Designing an antibody Fv against an alphaproteobacterial NUDIX hydrolase

The target is a NUDIX hydrolase from Alphaproteobacteria: MKKQKRRRQVAALPYWIDPHGELKLLLVTSRDTGRWVLPKGWPMKGRRLYEAAKIEAFEEAGIDGKIGKKAVGEYDYDKDGEVPCRVRVYPLSVAGLRDEWPEMDERQRQWHCPGVAADLVDERDLKALLRSTPAILDLSVDRRT

The starting Fv, with each chain numbered sequentially: VH: QVQLQESGPGLVKPSETLSLTCTVSGFSDNFYFDHWVRQAPGKGLEWLGVISDSGKTKYNTPFTSRLTISVDTSKNQFSLKLSSVTAADTAVYYCARSNIDSIDHWGQGTLVTVSS VL: EIVLTQSPDFQSVTPKEKVTITCRASQSVYELLHWYQQKPDQSPKLLIKHVSILQSGIPSRFSGSGSGTDFTLTINSLEAEDAATYYCQQSDSAPTTFGQGTKLEIK

Backbone model:
Amino acid sequence: MKKQKRRRQVAALPYWIDPHGELKLLLVTSRDTGRWVLPKGWPMKGRRLYEAAKIEAFEEAGIDGKIGKKAVGEYDYDKDGEVPCRVRVYPLSVAGLRDEWPEMDERQRQWHCPGVAADLVDERDLKALLRSTPAILDLSVDRRT
Amino acid sequence: QVQLQESGPGLVKPSETLSLTCTVSGFSDNFYFDHWVRQAPGKGLEWLGVISDSGKTKYNTPFTSRLTISVDTSKNQFSLKLSSVTAADTAVYYCARSNIDSIDHWGQGTLVTVSS
Amino acid sequence: EIVLTQSPDFQSVTPKEKVTITCRASQSVYELLHWYQQKPDQSPKLLIKHVSILQSGIPSRFSGSGSGTDFTLTINSLEAEDAATYYCQQSDSAPTTFGQGTKLEIK
């Protein structure tokens, strides 16, 4: 056991193209530290990873939308400073936000352009993923070009 | 483990089309982009372009009129065509794969010489 | 197009010594800066992504630092096998570009 295996988590990258044509990404605050993160959680028994990511996005941020089945990236972090995790990120095209949702009293949610979203998060791989989202969407499947 | 292998003619006459294929083996469960990068003898690395598995491309500006990159997902291949070549196109050509933006898998490279 | 300028172009170095290679970008590339090693007659190999994230299998003597326009690759105790050409690459803006390379040789 030279390297500790990283435990698998899943996240949604919620995005929306506003009426002016500008790309926005949705972040939430973590319950533990209040830092800005993507909606994320553990894999769920009997569900695909992208399904679990969609469920976490609803529970944590009140998001309704369409989750992509192909991951757009991964990043590592240490949960609580102790538990090494690897987070697989799935794109979520936001169709709407609920005014009431399961974790609304525990978390804030905010829209940001990709550059600002990248500045708000801690992990370098996540910063790079968020900043690269315009290029990723431009080159990937024709869902949200 | 993902592996990339270039194939194609090593010698191309001036004014003709350089054509290469990259065959990809192994499994990737992450998002990726496929690239062509070249290196003239004794020179640095030059990015040519990128393609996604949906076939969308971006090309380096000097090559937009001469370069075509295409993908055949049924064969796990992507290809390069560079038209109207000159001696300046003599280089080692690499196919490569990025995990989004950093290029973490490289083929072994194939030398293509443009000569009469 | 973003120009990456490396320094030095060439360096002859004694084993065990610290080596520093710099990469300067013509505009901010944020964290989207990567380092590659290329040994003679070999393909490039990713050493470090996103400024400072060391890739699996790369010795811990390699490290990266910097921000914005100024970046550094450091080899803290040079080994003979580190003789190679090193390239920085930015992925912030298309076209992605490489630095001109820095060749390290062992004295």

All structures and effects on binding described here are computed predictions, not laboratory measurements.

1. Problem: Light-chain Glu31, in CDR-L1, lies against Lys127 and Ala128 of a target helix, hydrogen-bonds to the Ala128 backbone and forms a salt bridge with Arg131. Is Glu31→Ser predicted to help, hurt or be neutral? Solution: It hurts badly, and the starting Fv remains the working design. The mutant cannot be placed reliably on the target. Serine is probably too short to keep these contacts, and it has no charge to pair with the arginine.

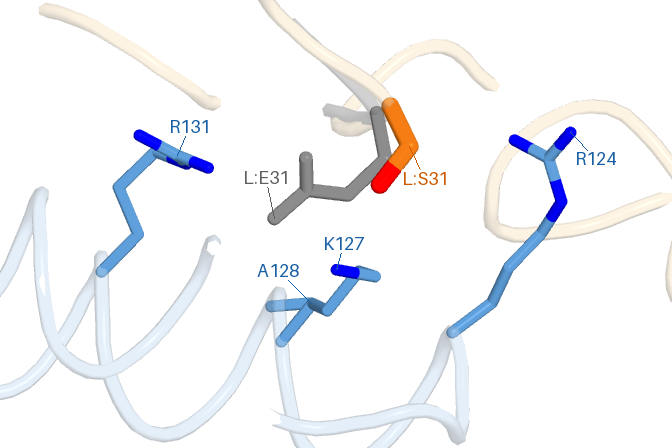
Light-chain Glu31→Ser is laid onto the earlier design's pose near target Lys127, Ala128 and Arg131, with the old side chain gray, the new one orange and target residues blue. Each close-up shows one of several predicted models, with close polar atoms joined by dashes; the text counts only contacts that most of the models share.

2. Problem: Heavy-chain Asn30, in CDR-H1, hydrogen-bonds to Arg88 on a target strand. Is predicted binding enhanced by Asn30→Ser? Solution: Yes, enhanced, and the replacement joins the working design. Serine rests against target Ala71 instead, while heavy-chain Phe31 loses contact with target Ile136 and light-chain Leu32 with target Arg131. The loop may settle more comfortably, but the contacts alone do not explain the gain.

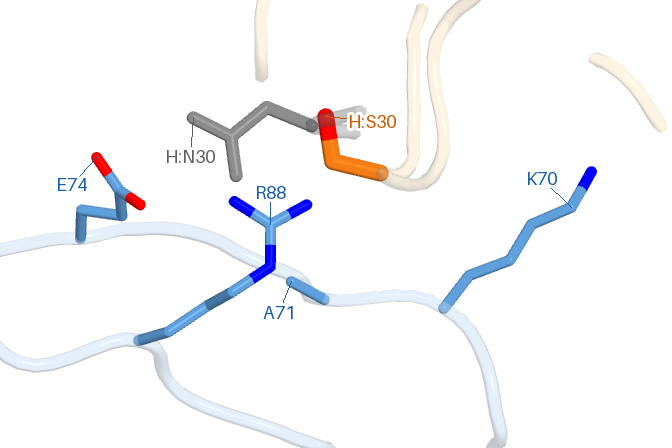
Heavy-chain Asn30→Ser is shown with target Lys70, Ala71, Glu74 and Arg88.

3. Problem: Light-chain Ser52, in CDR-L2, hydrogen-bonds to Arg124 on a target helix. Choose a label for the predicted effect of Ser52→Arg: beneficial, detrimental or neutral. Solution: Strongly detrimental, so serine stays. No dependable structure of the complex emerges. A long, positive side chain would likely crowd and repel target Arg124.

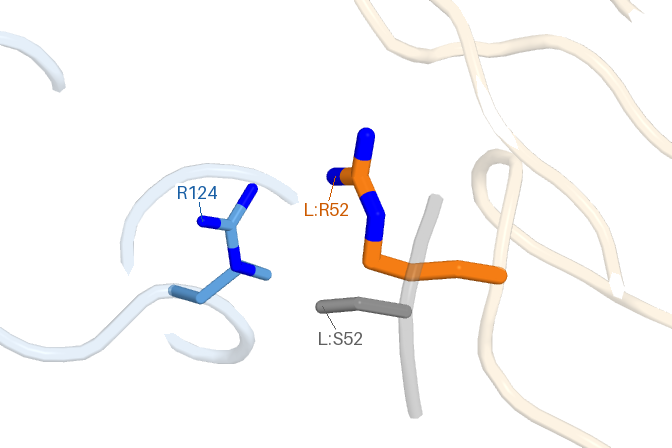
Light-chain Ser52→Arg is shown with target Arg124.

4. Problem: Heavy-chain Asp101, in CDR-H3, only grazes target Ser132. Rate the computed effect of Asp101→Leu: helps, hurts or neutral? Solution: Neutral, and the working design keeps aspartate. Leucine finds no lasting partner on the target, although light-chain Leu32 regains contact with target Arg131. This heavy-chain position seems to contribute little with either side chain.

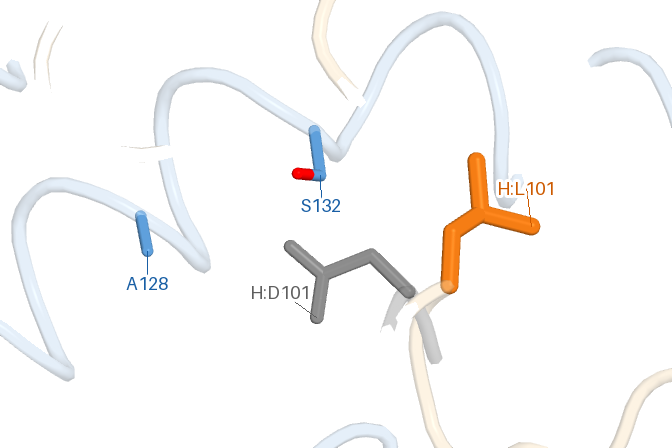
Heavy-chain Asp101→Leu is shown with target Ala128 and Ser132.

5. Problem: Light-chain His50, in CDR-L2, hydrogen-bonds to target Asp125 and sits against Ala128. Does His50→Lys enhance modelled binding? Solution: No, it is greatly diminished, and histidine stays. The mutant's position on the target is uncertain. Lysine could in principle pair with the aspartate, so the loss suggests that the shape and hydrogen-bonding geometry of the ring matter more than a positive charge.

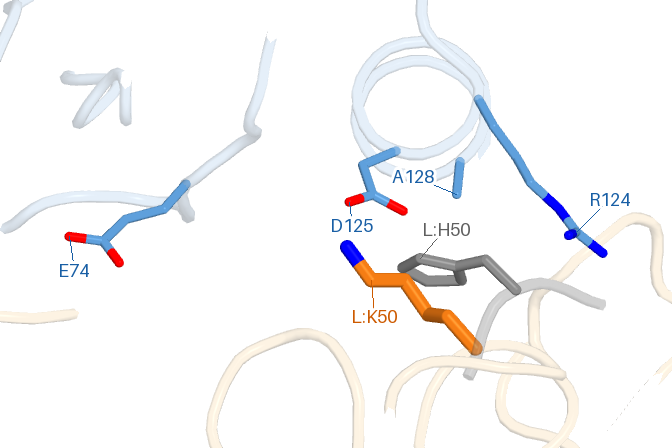
Light-chain His50→Lys is shown with target Glu74, Arg124, Asp125 and Ala128.

6. Problem: Light-chain Leu32, in CDR-L1, presses against target Ala128. Which label fits the prediction for Leu32→Ile: beneficial, detrimental or neutral? Solution: Detrimental by a wide margin, so leucine is retained. There is no trustworthy pose from which to read new contacts. Isoleucine has the same mass but branches closer to the backbone, which may spoil a close fit against the helix.

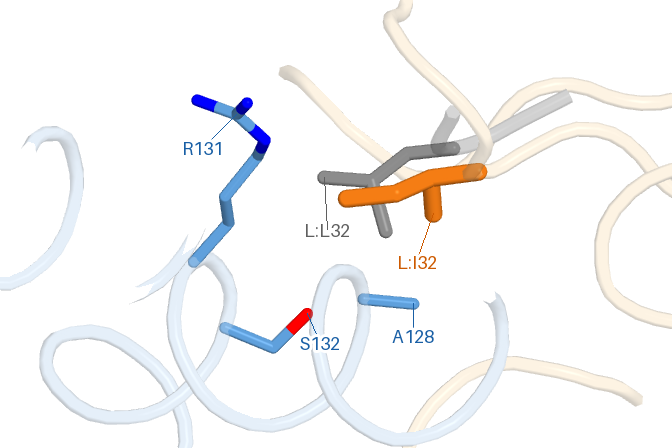
Light-chain Leu32→Ile is shown with target Ala128, Arg131 and Ser132.

7. Problem: Heavy-chain Lys56, in CDR-H2, lies along target Leu139 and hydrogen-bonds to the backbone of Val141. Is Lys56→Tyr expected to help, hurt or be neutral? Solution: It hurts severely, and the working design is unchanged. The prediction settles on no convincing complex. A broad, rigid ring may not fit where the flexible lysine does.

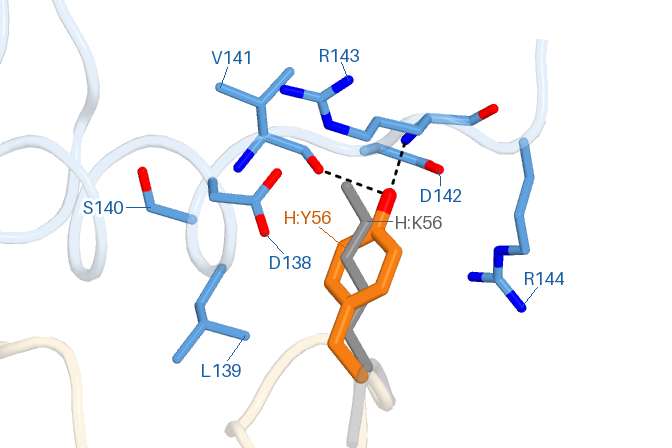
Heavy-chain Lys56→Tyr is shown with the target stretch from Asp138 to Arg144.

8. Problem: Heavy-chain Ser54, in CDR-H2, hydrogen-bonds to the backbone of target Leu139. Is predicted binding enhanced in the Ser54→Asn mutant? Solution: No, essentially unaltered, so serine remains. Asparagine bonds to the same backbone, while heavy-chain Lys56 loses its bond to target Val141. Either small polar side chain appears able to do the job.

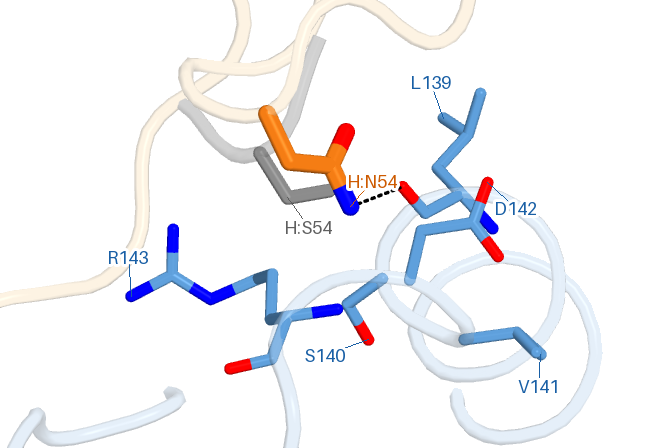
Heavy-chain Ser54→Asn is shown with the target stretch from Leu139 to Arg143.

9. Problem: In the working design, heavy-chain Lys56 still touches target Leu139 and bonds to the Val141 backbone. Label the computed effect of Lys56→Ile: beneficial, detrimental or neutral. Solution: Neutral, and lysine is kept. Isoleucine contacts target Leu139 and Ser140 without the hydrogen bond, and heavy-chain Ser30 loses touch with target Ala71. Taken with the tyrosine mutant, this suggests that aliphatic packing suffices here, with no need for charge but little room for a large ring.

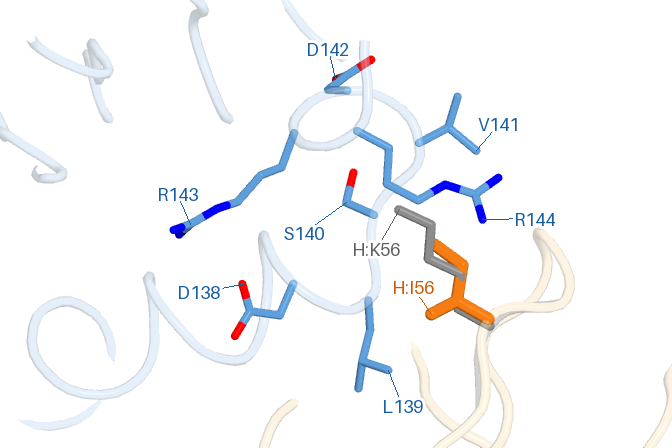
Heavy-chain Lys56→Ile is shown with the target stretch from Asp138 to Arg144.

10. Problem: Heavy-chain Asn99, in CDR-H3, makes no consistent contact with the target. Rate the predicted effect of Asn99→Thr: helps, hurts or neutral? Solution: It helps, and threonine is carried forward. It only brushes target Val72, but its neighbour, heavy-chain Ile100, shifts from target Val72 and Ile136 to Gly73 and Leu129. The benefit is probably indirect, with the branched threonine adjusting how the loop presents that neighbour.

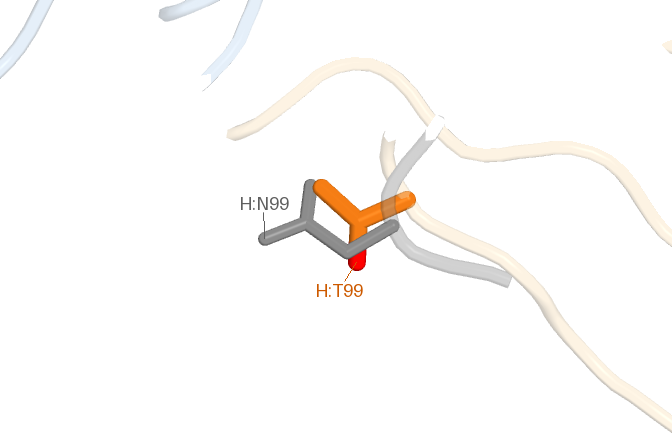
Heavy-chain Asn99→Thr is shown with no target residue near enough to be drawn.

11. Problem: Light-chain His50 now rests against target Arg124 and Ala128 and keeps its hydrogen bond to Asp125. Does His50→Tyr enhance computed binding? Solution: No, it is sharply diminished, and the replacement is dropped. The mutant has no well-defined place on the target. Tyrosine is larger and holds its polar group farther out. Since lysine also fares poorly, the site seems to need histidine's particular size and bonding geometry.

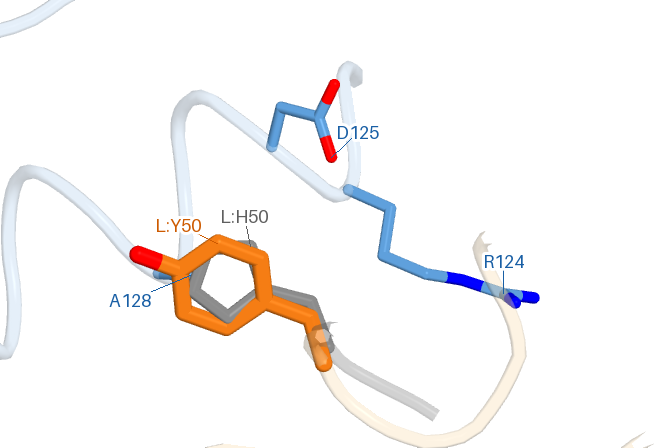
Light-chain His50→Tyr is shown with target Arg124, Asp125 and Ala128.

12. Problem: Light-chain Ser52 still hydrogen-bonds to target Arg124. Is Ser52→Tyr predicted to be beneficial, detrimental or neutral? Solution: Highly detrimental, so the working design keeps serine. The modelled complex is too uncertain to show new contacts. Uncharged tyrosine suffers as arginine does, which points to bulk as the likely shared problem.

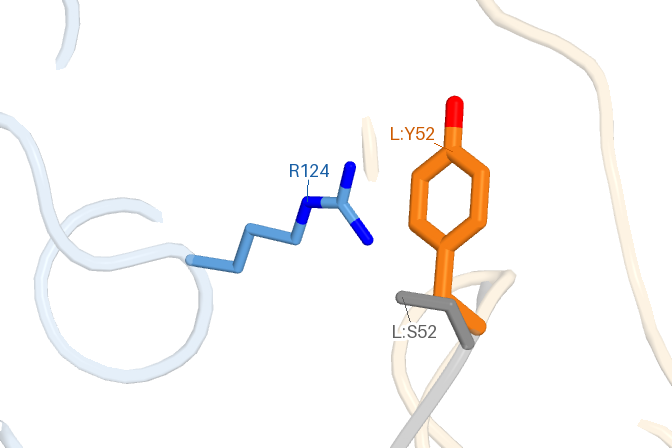
Light-chain Ser52→Tyr is shown with target Arg124.

13. Problem: Heavy-chain Phe31, in CDR-H1, contacts target Lys70, Val72 and Ser140, and its backbone hydrogen-bonds to that of Ala71. In the prediction, does Phe31→Ile help, hurt or make no difference? Solution: It helps, and isoleucine enters the working design. The backbone bond survives, but the ring's contacts disappear, as does the packing of heavy-chain Ser30 against target Ala71. These losses do not explain the gain. Isoleucine favors extended backbones, so it may support pairing with the target's main chain.

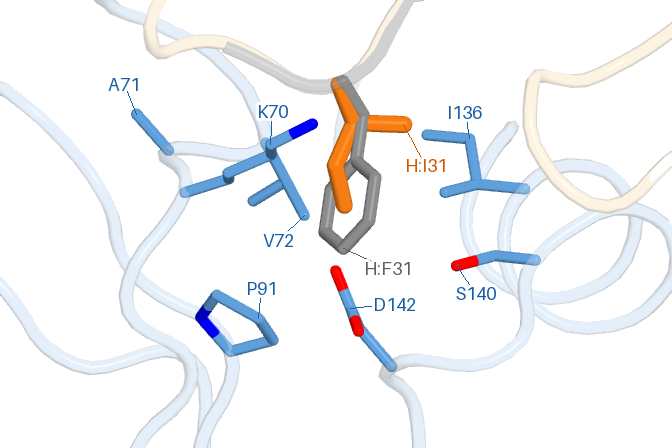
Heavy-chain Phe31→Ile is shown with target residues including Lys70, Ala71, Val72 and Ser140.

14. Problem: Heavy-chain Ser30 now hydrogen-bonds to target Arg88. Is modelled binding enhanced by Ser30→Asp? Solution: No, essentially unaltered, and serine stays. Aspartate forms a salt bridge with that arginine, and heavy-chain Ile31 gains contact with target Lys70 and Val72. Heavy-chain Asp29 already pairs with target Arg88, so another negative charge may add too little to repay the cost of shedding water.

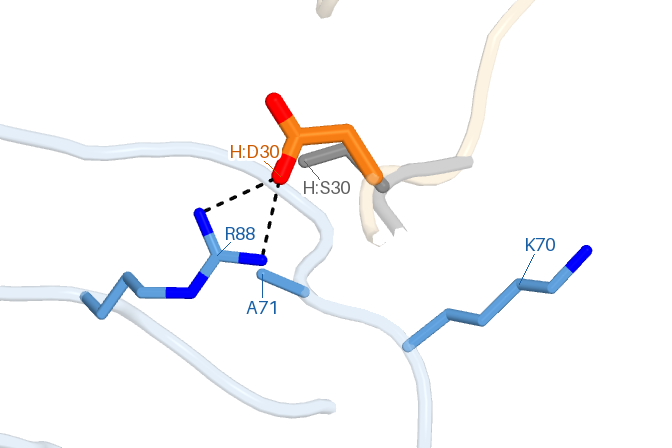
Heavy-chain Ser30→Asp is shown with target Lys70, Ala71 and Arg88.

The best design carries heavy-chain Asn30→Ser + Phe31→Ile + Asn99→Thr and leaves the light chain unchanged. It is predicted to bind far better than the starting Fv, with a confidently modelled interface.

Its sequence is: VH: QVQLQESGPGLVKPSETLSLTCTVSGFSDSIYFDHWVRQAPGKGLEWLGVISDSGKTKYNTPFTSRLTISVDTSKNQFSLKLSSVTAADTAVYYCARSTIDSIDHWGQGTLVTVSS VL: EIVLTQSPDFQSVTPKEKVTITCRASQSVYELLHWYQQKPDQSPKLLIKHVSILQSGIPSRFSGSGSGTDFTLTINSLEAEDAATYYCQQSDSAPTTFGQGTKLEIK

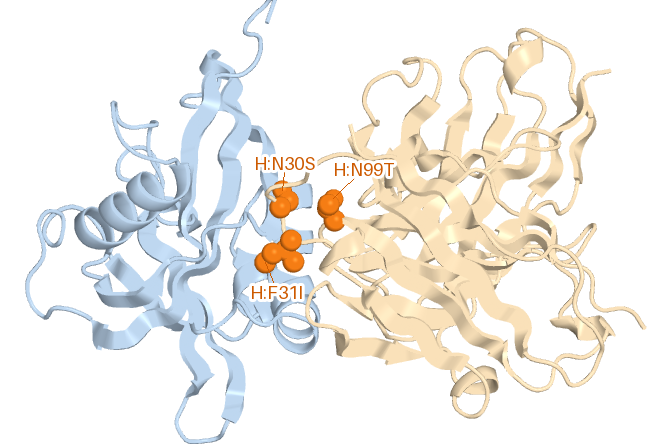
The whole final complex is shown with the target pale blue, the binder pale orange and the side chains that differ from the start as orange spheres.

Along the target helix from Arg124 to Arg131, the predictions favor closely fitted light-chain residues: acidic Glu31 for target Arg131, Leu32 against target Ala128, His50 bonded to target Asp125, and a small, polar Ser52 beside target Arg124. Light-chain Tyr30 and Val51 add packing but are untested.

In the heavy chain, they favor Ser30 or Asp30 near target Arg88, Ile31 with its backbone bonded to target Ala71, and Thr99 next to the hydrophobic Ile100. Around target Leu139, they accept serine or asparagine at heavy-chain position 54 and lysine or isoleucine at 56. Heavy-chain Phe33 and Ser52 also contact that leucine, while heavy-chain Asp29, Asp53 and Lys58 pair with target Arg88, Lys70 and Asp138 respectively, although no mutant tests these residues.

The predictions argue against bulky side chains at light-chain position 52 and tyrosine at heavy-chain position 56. They also disfavor trading light-chain Glu31 for a short neutral residue, swapping light-chain His50 for lysine or tyrosine, and even moving the branch point of light-chain Leu32.